User: What surface does this minibinder cover on its target, a 3'-5' exonuclease domain-containing protein from Solanum?

Target: MNQSIVAHQVQDHRYINYDVSFYGDSILTTVTWDPEIVTHWITDVESDVFFRDVVGLDIEWRPHYGQIQNPVATLQLCVGRRCLIFQLLQSRNPIPQSLITFLDTYTFVGVGIESDVEKLERDHGVIVSFSVDLRELASTAYEAFGLGYQIRTNAALKELCSVVLAKEMVKPAHITRSRWDNRYLNEEQVEYACIDAFVCFEIEKRLNASGYGVNWL

Starting binder: RLTRSEKRVLLAKKIAKKYGDSDEKKAALVKLLVLLKQVRNDSDDDEPQKELEKIIKDFIKKIDDDDDDD

Backbone model:
């Protein structure tokens, strides 16, 4: 049992907090549609002395057959052991200014992140200004440090997690291809979305803490 | 209004300003190299590439100067 989820007691209908566990790390995960709760989450992140201006980013939408994709339903942001799952498709208001500024200020990391950033802009007019693809980051770091493993530039997040973190992700099809636009996310969806964003954050963190023996030029 | 390559140059400037221990400097250099690779892949316009190459050169020089002081 390398992952689990426990819901907090609900005292405010605008959000639900969960403790999501992944390989002994406990991630406080906030699920909300409410822009004021998003602003509070951002304030908490920005007040953290360990915040290094890097944020794990992922998105989800309901899959369908055909040419037209469903719009982005959820935006996941992870910094350290805090994760936000923002149900932006369920929000009746524009995204808050705090989030606009947050997405314009910091660096976002993910797998295939340019596609996610383009979809966020296309579907919701949401702009993410600075992003780095983890496939490129990991490939470049492993090549530069001579670590003996070649990371493909099209590697899946599960593969990067296995190689970089030595941890296995569970990605069941009934969750990955689920109705992310439901008003209420079930615990399997929350656990999945949190862990994906958290793993993105942790991969960058591991690569950032490189003692890989690279000679300076 | 900014192109992808111009945004990458801005990000490179942010990364190059950060200062930390030896491992953090190595990680910053890797990020700068990733950004350079992305700019080289994206564009017919040489100006973002040239600017990013200068940022990397200056960053390497800054690191060397700091290491020599000890």
């Amino acid at each position: 049992m390398n992952q689990s989820i426990v819901a907090h007691q609900v005292q405010d209908h605008r959000y639900i907090n969960y403790d999501v566990s992944f390989y002994g790390d406990s991630i406080l995960t906030t699920v909300t549609w409410d822009p004021e709760i998003v602003t509070h989450w951002i304030t908490d992140v920005e007040s953290d002395v360990f915040f290094r201006d890097v944020v794990g980013l992922d998105i989800e939408w309901r899959p369908h057959y055909g040419q037209i994709q469903n719009p982005v339903a959820t935006l996941q942001l992870c910094v350290g052991r805090r994760c936000l799952i923002f149900q932006l498709l369920q929000s009746r208001n524009p995204i808050p200014q705090s989030l606009i500024t947050f997405l314009d200020t910091y660096t976002f990391v993910g797998v295939g992140i340019e596609s996610d950033v383009e979809k966020l802009e296309r579907d919701h007019g949401v702009i993410v200004s600075f992003s780095v693809d983890l496939r490129e980051l990991a490939s470049t770091a492993y090549e530069a440090f001579g670590l003996g493993y070649q990371i493909r530039t099209n590697a899946a997040l599960k593969e990067l997690c296995s190689v970089v973190l030595a941890k296995e992700m569970v990605k069941p099809a009934h969750i990955t291809r689920s109705r992310w636009d439901n008003r209420y996310l079930n615990e399997e969806q929350v656990e999945y979305a949190c862990i994906d964003a958290f793993v993105c954050f942790e991969i960058e963190k591991r690569l950032n803490a490189s003692g890989y023996g690279v000679n300076w030029l | 209004r900014l192109t992808r390559s111009e945004k990458r140059v801005l990000l490179a400037k942010k990364i190059a300003k950060k200062y930390g221990d030896s491992d953090e400097k190595k990680a910053a250099l890797v990020k700068l190299l990733v950004l350079l690779k992305q700019v080289r892949n994206d564009s017919d316009d040489d100006e973002p590439q040239k600017e990013l190459e200068k940022i990397i050169k200056d960053f390497i020089k800054k690191i060397d100067d700091d290491d020599d002081d000890d």

Expert: It covers nonpolar patches bordered by glutamates. Binder helix 1 lies against target F130 and reaches E114 and E118, while helix 2 meets target L137, T140, F145 and E204. All structures and binding outcomes here are computed predictions, not measurements. Each design is compared with its parent, the best design so far.

User: What happens to binding if we go with K31N in the binder?

Expert: Predicted binding gets much weaker. In helix 2, lysine forms a salt bridge with target E204 and a hydrogen bond to N208. With asparagine, probably too short to reach E204, the binder cannot be placed reliably.

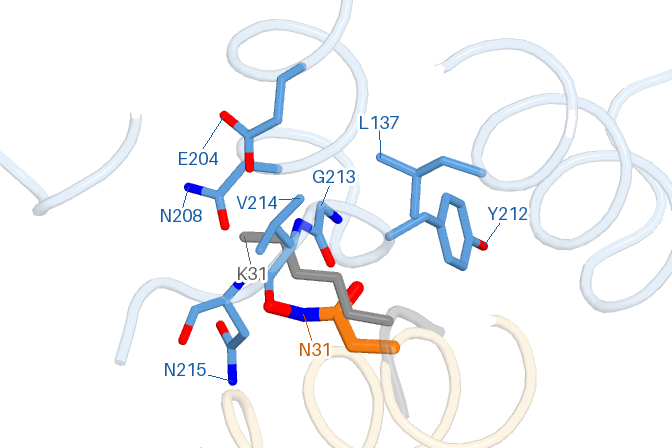
K31N is shown near target E204 and N208, with the old side chain gray, the new one orange and target residues blue. Throughout, dashed lines are the polar contacts of just the one model drawn; the discussion ignores those that don't recur across predictions.

User: What verdict would you give K26M?

Expert: Unfavourable; modelled binding goes down. This helix 2 lysine only grazes target W216, yet methionine leaves the binder's position uncertain. That faint contact does not explain the loss.

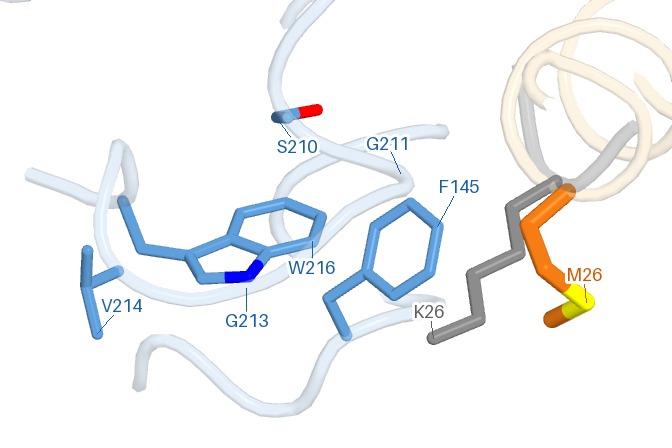
K26M is shown with target F145, V214 and W216.

User: Should I expect L35A to leave binding intact, or change it?

Expert: Expect a large change for the worse. The helix 2 leucine brushes target V132, and alanine yields no dependable complex. Leucine's bulk may support the binder's own fold.

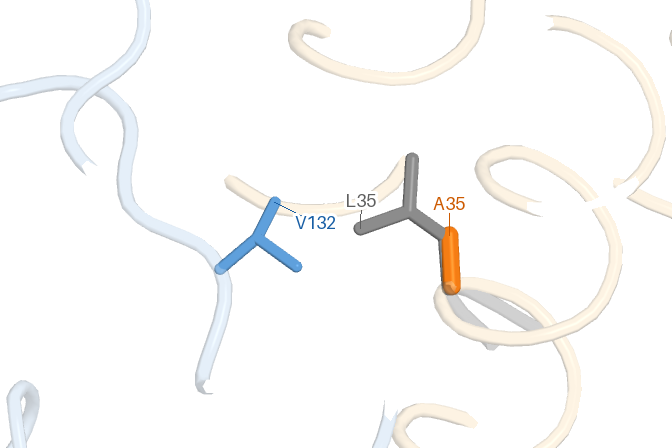
L35A appears beside target V132.

User: What happens with K31G?

Expert: Computed binding gets weaker. Glycine has no side chain to reach target E204 or N208, and no clear binding arrangement emerges. It may also loosen helix 2.

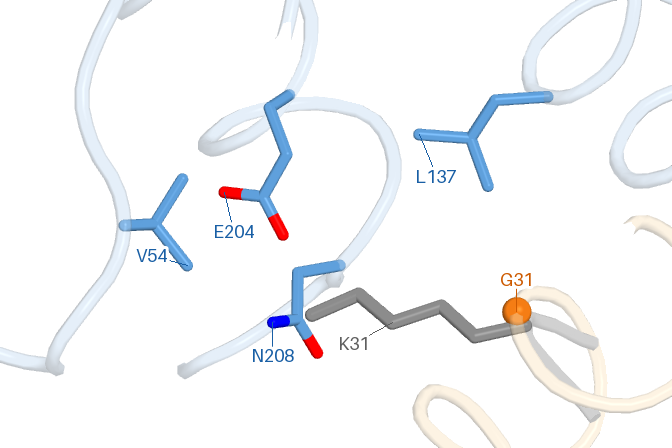
K31G appears with target L137, E204 and N208.

User: What is your verdict on L35F?

Expert: Unfavourable; predicted binding falls. The light touch on target V132 gives way to uncertain docking. Since smaller and larger side chains both lose, leucine's shape seems to matter.

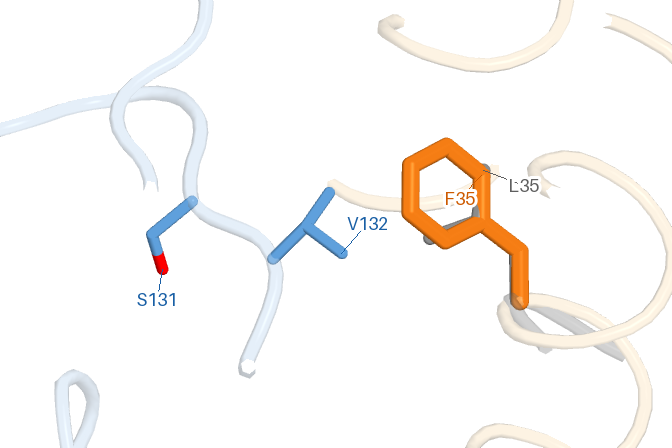
L35F is shown beside target S131 and V132.

User: Would V34H preserve binding or change it?

Expert: Change it, much for the worse, in the prediction. Valine on helix 2 nestles against target E136, L137 and T140. Histidine leaves the docking unresolved, perhaps because it is too large and polar there.

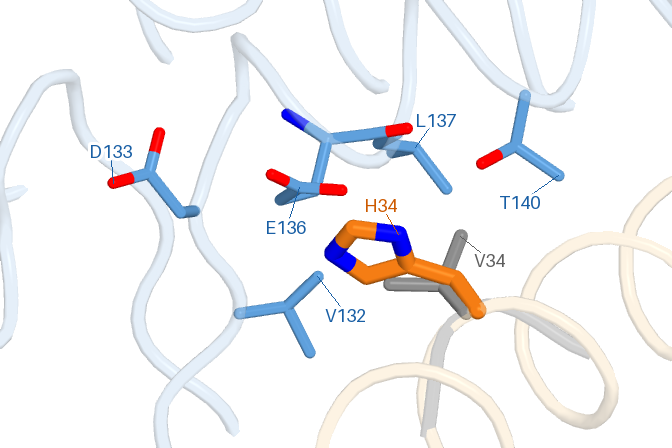
V34H is laid onto the parent's pose near target E136, L137 and T140.

User: What does K37Y do to binding?

Expert: It weakens in the model. This helix 2 lysine skims target E136, whereas tyrosine gives no trustworthy placement. Losing a positive charge beside that glutamate may be the cost.

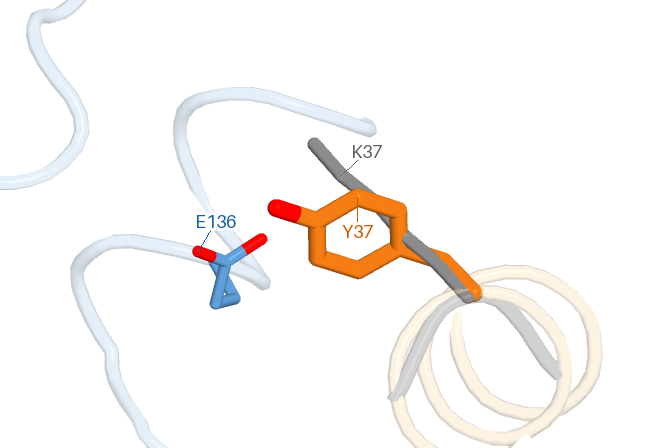
K37Y is laid onto the parent's pose beside target E136.

User: How would you judge K7N?

Expert: Very favourable; predicted binding rises sharply. In helix 1, lysine rests on target S129, while asparagine meets both S129 and F130. Binder K14 also gains contact with target F130, and binder E24 touches and hydrogen-bonds to target Y212. The shorter, neutral side chain may let the binder settle closer. This design becomes the parent.

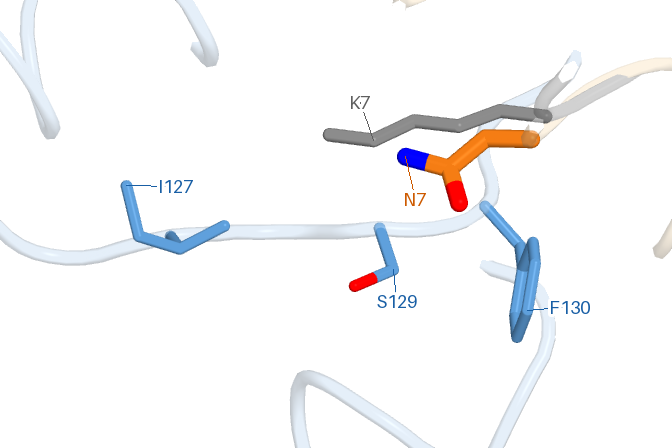
K7N appears with target I127, S129 and F130.

User: Does Q38R leave binding intact, or change it?

Expert: Modelled binding becomes far worse. Glutamine on helix 2 lightly touches target S131, V132 and D133. Arginine makes the binder's placement doubtful, possibly through crowding.

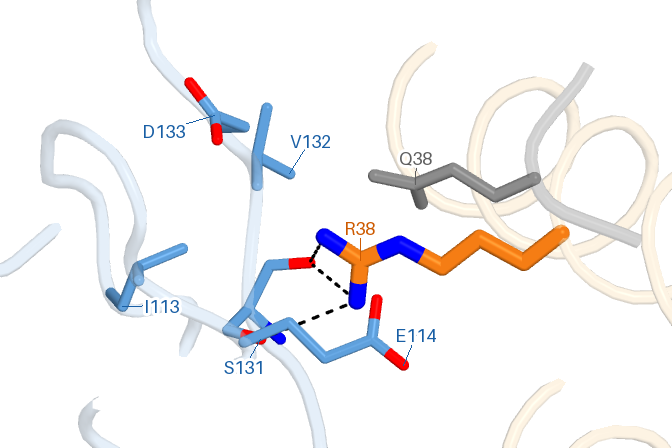
Q38R is shown near target S131, V132 and D133.

User: What happens if we choose D66E?

Expert: Predicted binding gets weaker. Neither helix 3 side chain keeps contact with the target, but the binder shifts. Its R4, N7 and R8 gain polar contacts, while its K14, K18 and E24 lose interactions with target F130, D53 and Y212, respectively. Why this remote mutation moves the binder is unclear.

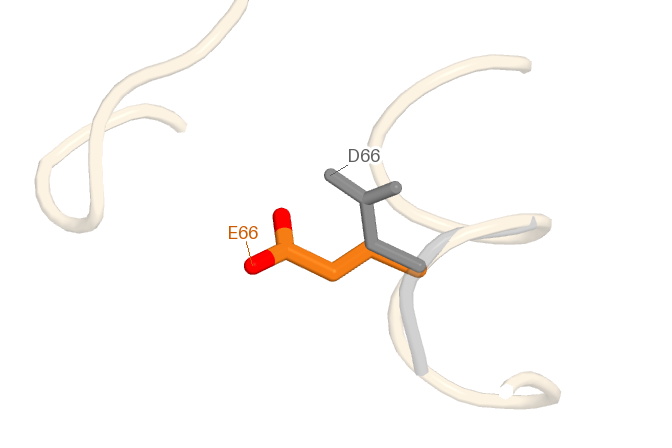
D66E is shown with the old binder laid onto the new pose.

User: What verdict does R8K get?

Expert: Strongly unfavourable for computed binding. Both helix 1 residues form a salt bridge with target E114, but binder E24 loses target Y212, and binder K31 loses its packing against target E204. Arginine's broader charged tip may help orient the binder.

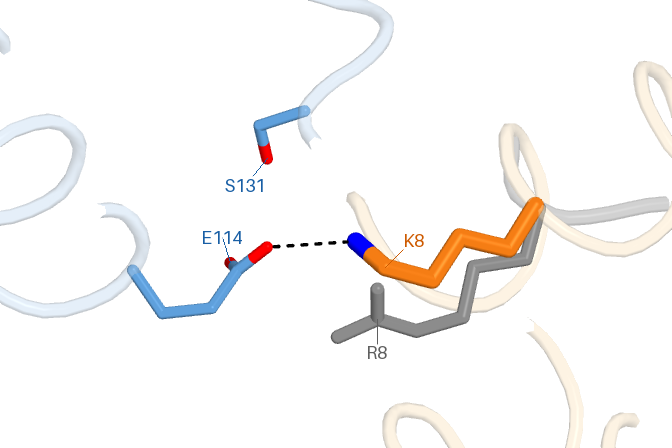
R8K appears beside target E114 and S131.

User: Should I expect K26Y to change binding?

Expert: Yes, expect it to be much worse. In this parent, lysine grazes target F145 and G211; tyrosine makes no lasting contact. Binder K31 also trades packing against target E204 for a hydrogen bond to N208. As methionine loses too, lysine's charged tip may matter.

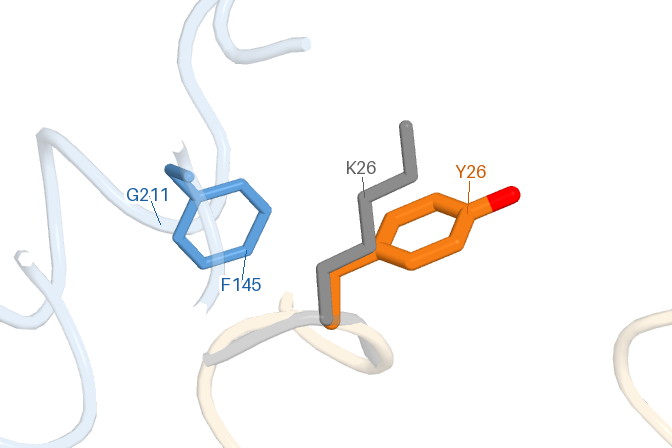
K26Y appears with target F145 and G211.

User: What happens to binding with K31Y?

Expert: It is predicted to improve. Lysine pairs with target E204 but sits near the target's positive R52. Tyrosine hydrogen-bonds to E204 and adds packing against target V132 and L137, plausibly filling a nonpolar patch while removing repulsion. The new parent carries K7N+K31Y.

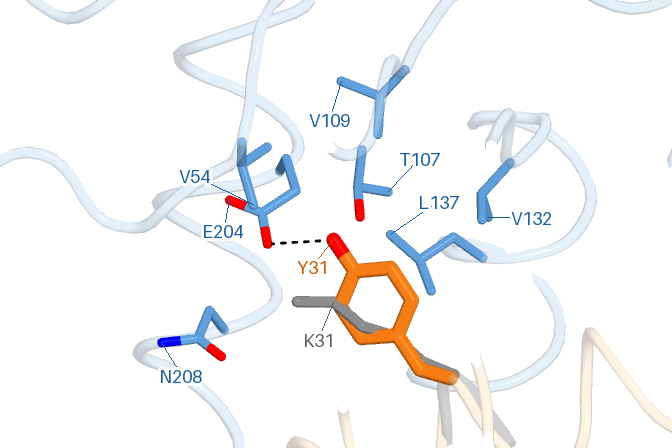
K31Y is shown among target V132, L137 and E204.

User: How would you rate K37E?

Expert: Very unfavourable; modelled binding drops steeply. Lysine's slight contact with target E136 disappears, and glutamate finds no stable partner. The negative charges probably repel.

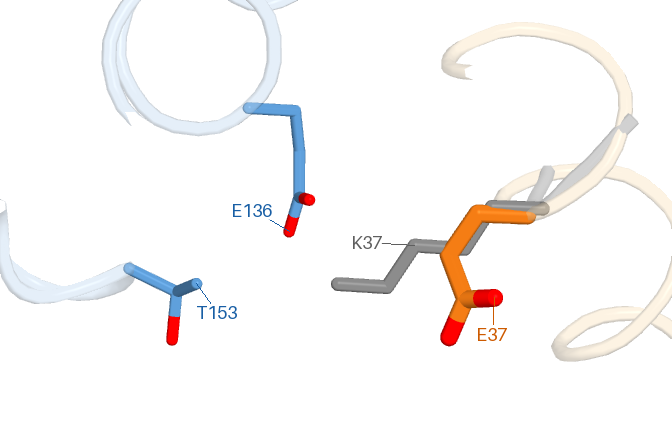
K37E appears with target E136 and T153.

User: Would Y31F keep binding intact, or alter it?

Expert: Alter it; predicted binding is far weaker. Phenylalanine still lies against target V132, L137 and E204, but lacks the hydroxyl that bonds to E204. That points to the hydrogen bond as important.

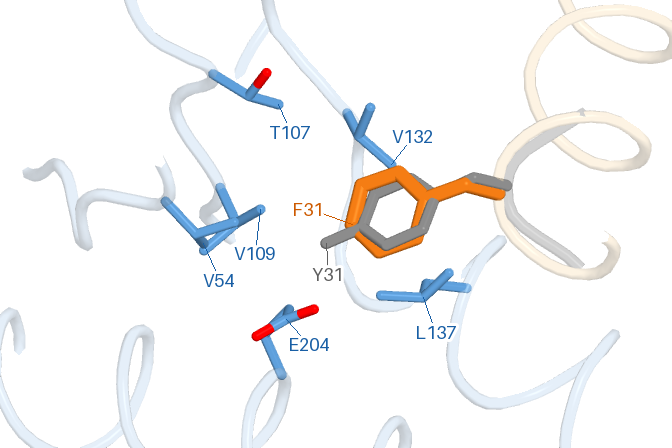
Y31F is shown among target V132, L137 and E204.

User: What happens if we go with K37R?

Expert: Nothing really; computed binding is roughly unchanged. Arginine replaces a glancing contact with a salt bridge to target E136 and a hydrogen bond to T140. Keeping the positive charge seems sufficient, and the parent retains lysine.

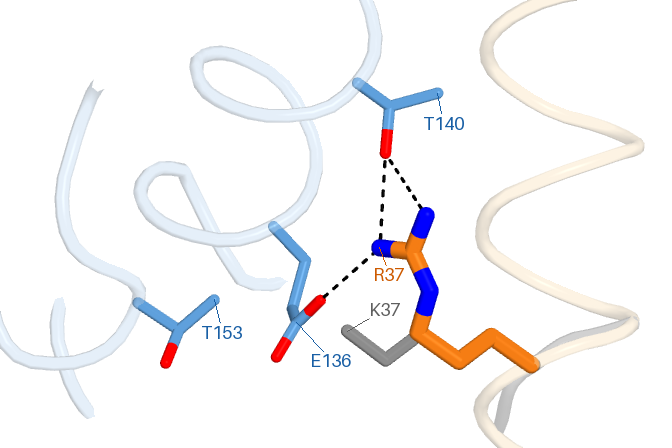
K37R appears beside target E136 and T140.

User: What verdict would you give Y19A?

Expert: Favourable; predicted binding goes up. This loop tyrosine just brushes target R52, and alanine has no persistent contact. Elsewhere, binder L11 gains packing against target T107, while binder K14 and D23 gain hydrogen bonds to the target backbone at T105 and G213. Removing the ring may help both helices settle. The mutation is kept.

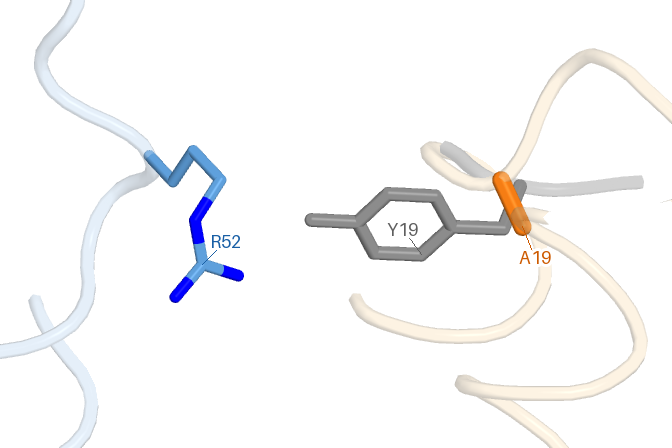
Y19A is shown near target R52.

User: Which design is best overall?

Expert: K7N+Y19A+K31Y, whose predicted binding is far better than the starting binder's, with a confidently modelled interface.

Its sequence: RLTRSENRVLLAKKIAKKAGDSDEKKAALVYLLVLLKQVRNDSDDDEPQKELEKIIKDFIKKIDDDDDDD

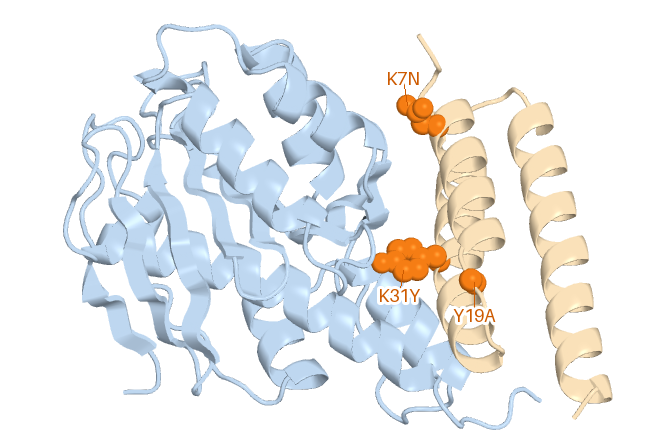
The whole complex shows the target pale blue, the binder pale orange and the K7N+Y19A+K31Y side chains as orange spheres.

User: What does this target want from a binder?

Expert: On helix 1, the predictions favour arginines at binder positions 4 and 8 facing the target's E114 region, with a compact N7 and nonpolar L11 against target F130. On helix 2, they favour Y31, whose ring covers target V132 and L137 while its hydroxyl reaches E204, and valines at 30 and 34 around target T140. Binder positions 4, 11 and 30 are supported by contacts alone.

Around that core, they favour alanine in the binder's loop at 19, lysine at 26, leucine at 35 and a positive charge at 37. They argue against a short side chain or phenylalanine at 31, histidine at 34, an acid at 37 and arginine at 38, and even against the conservative mutations R8K and D66E.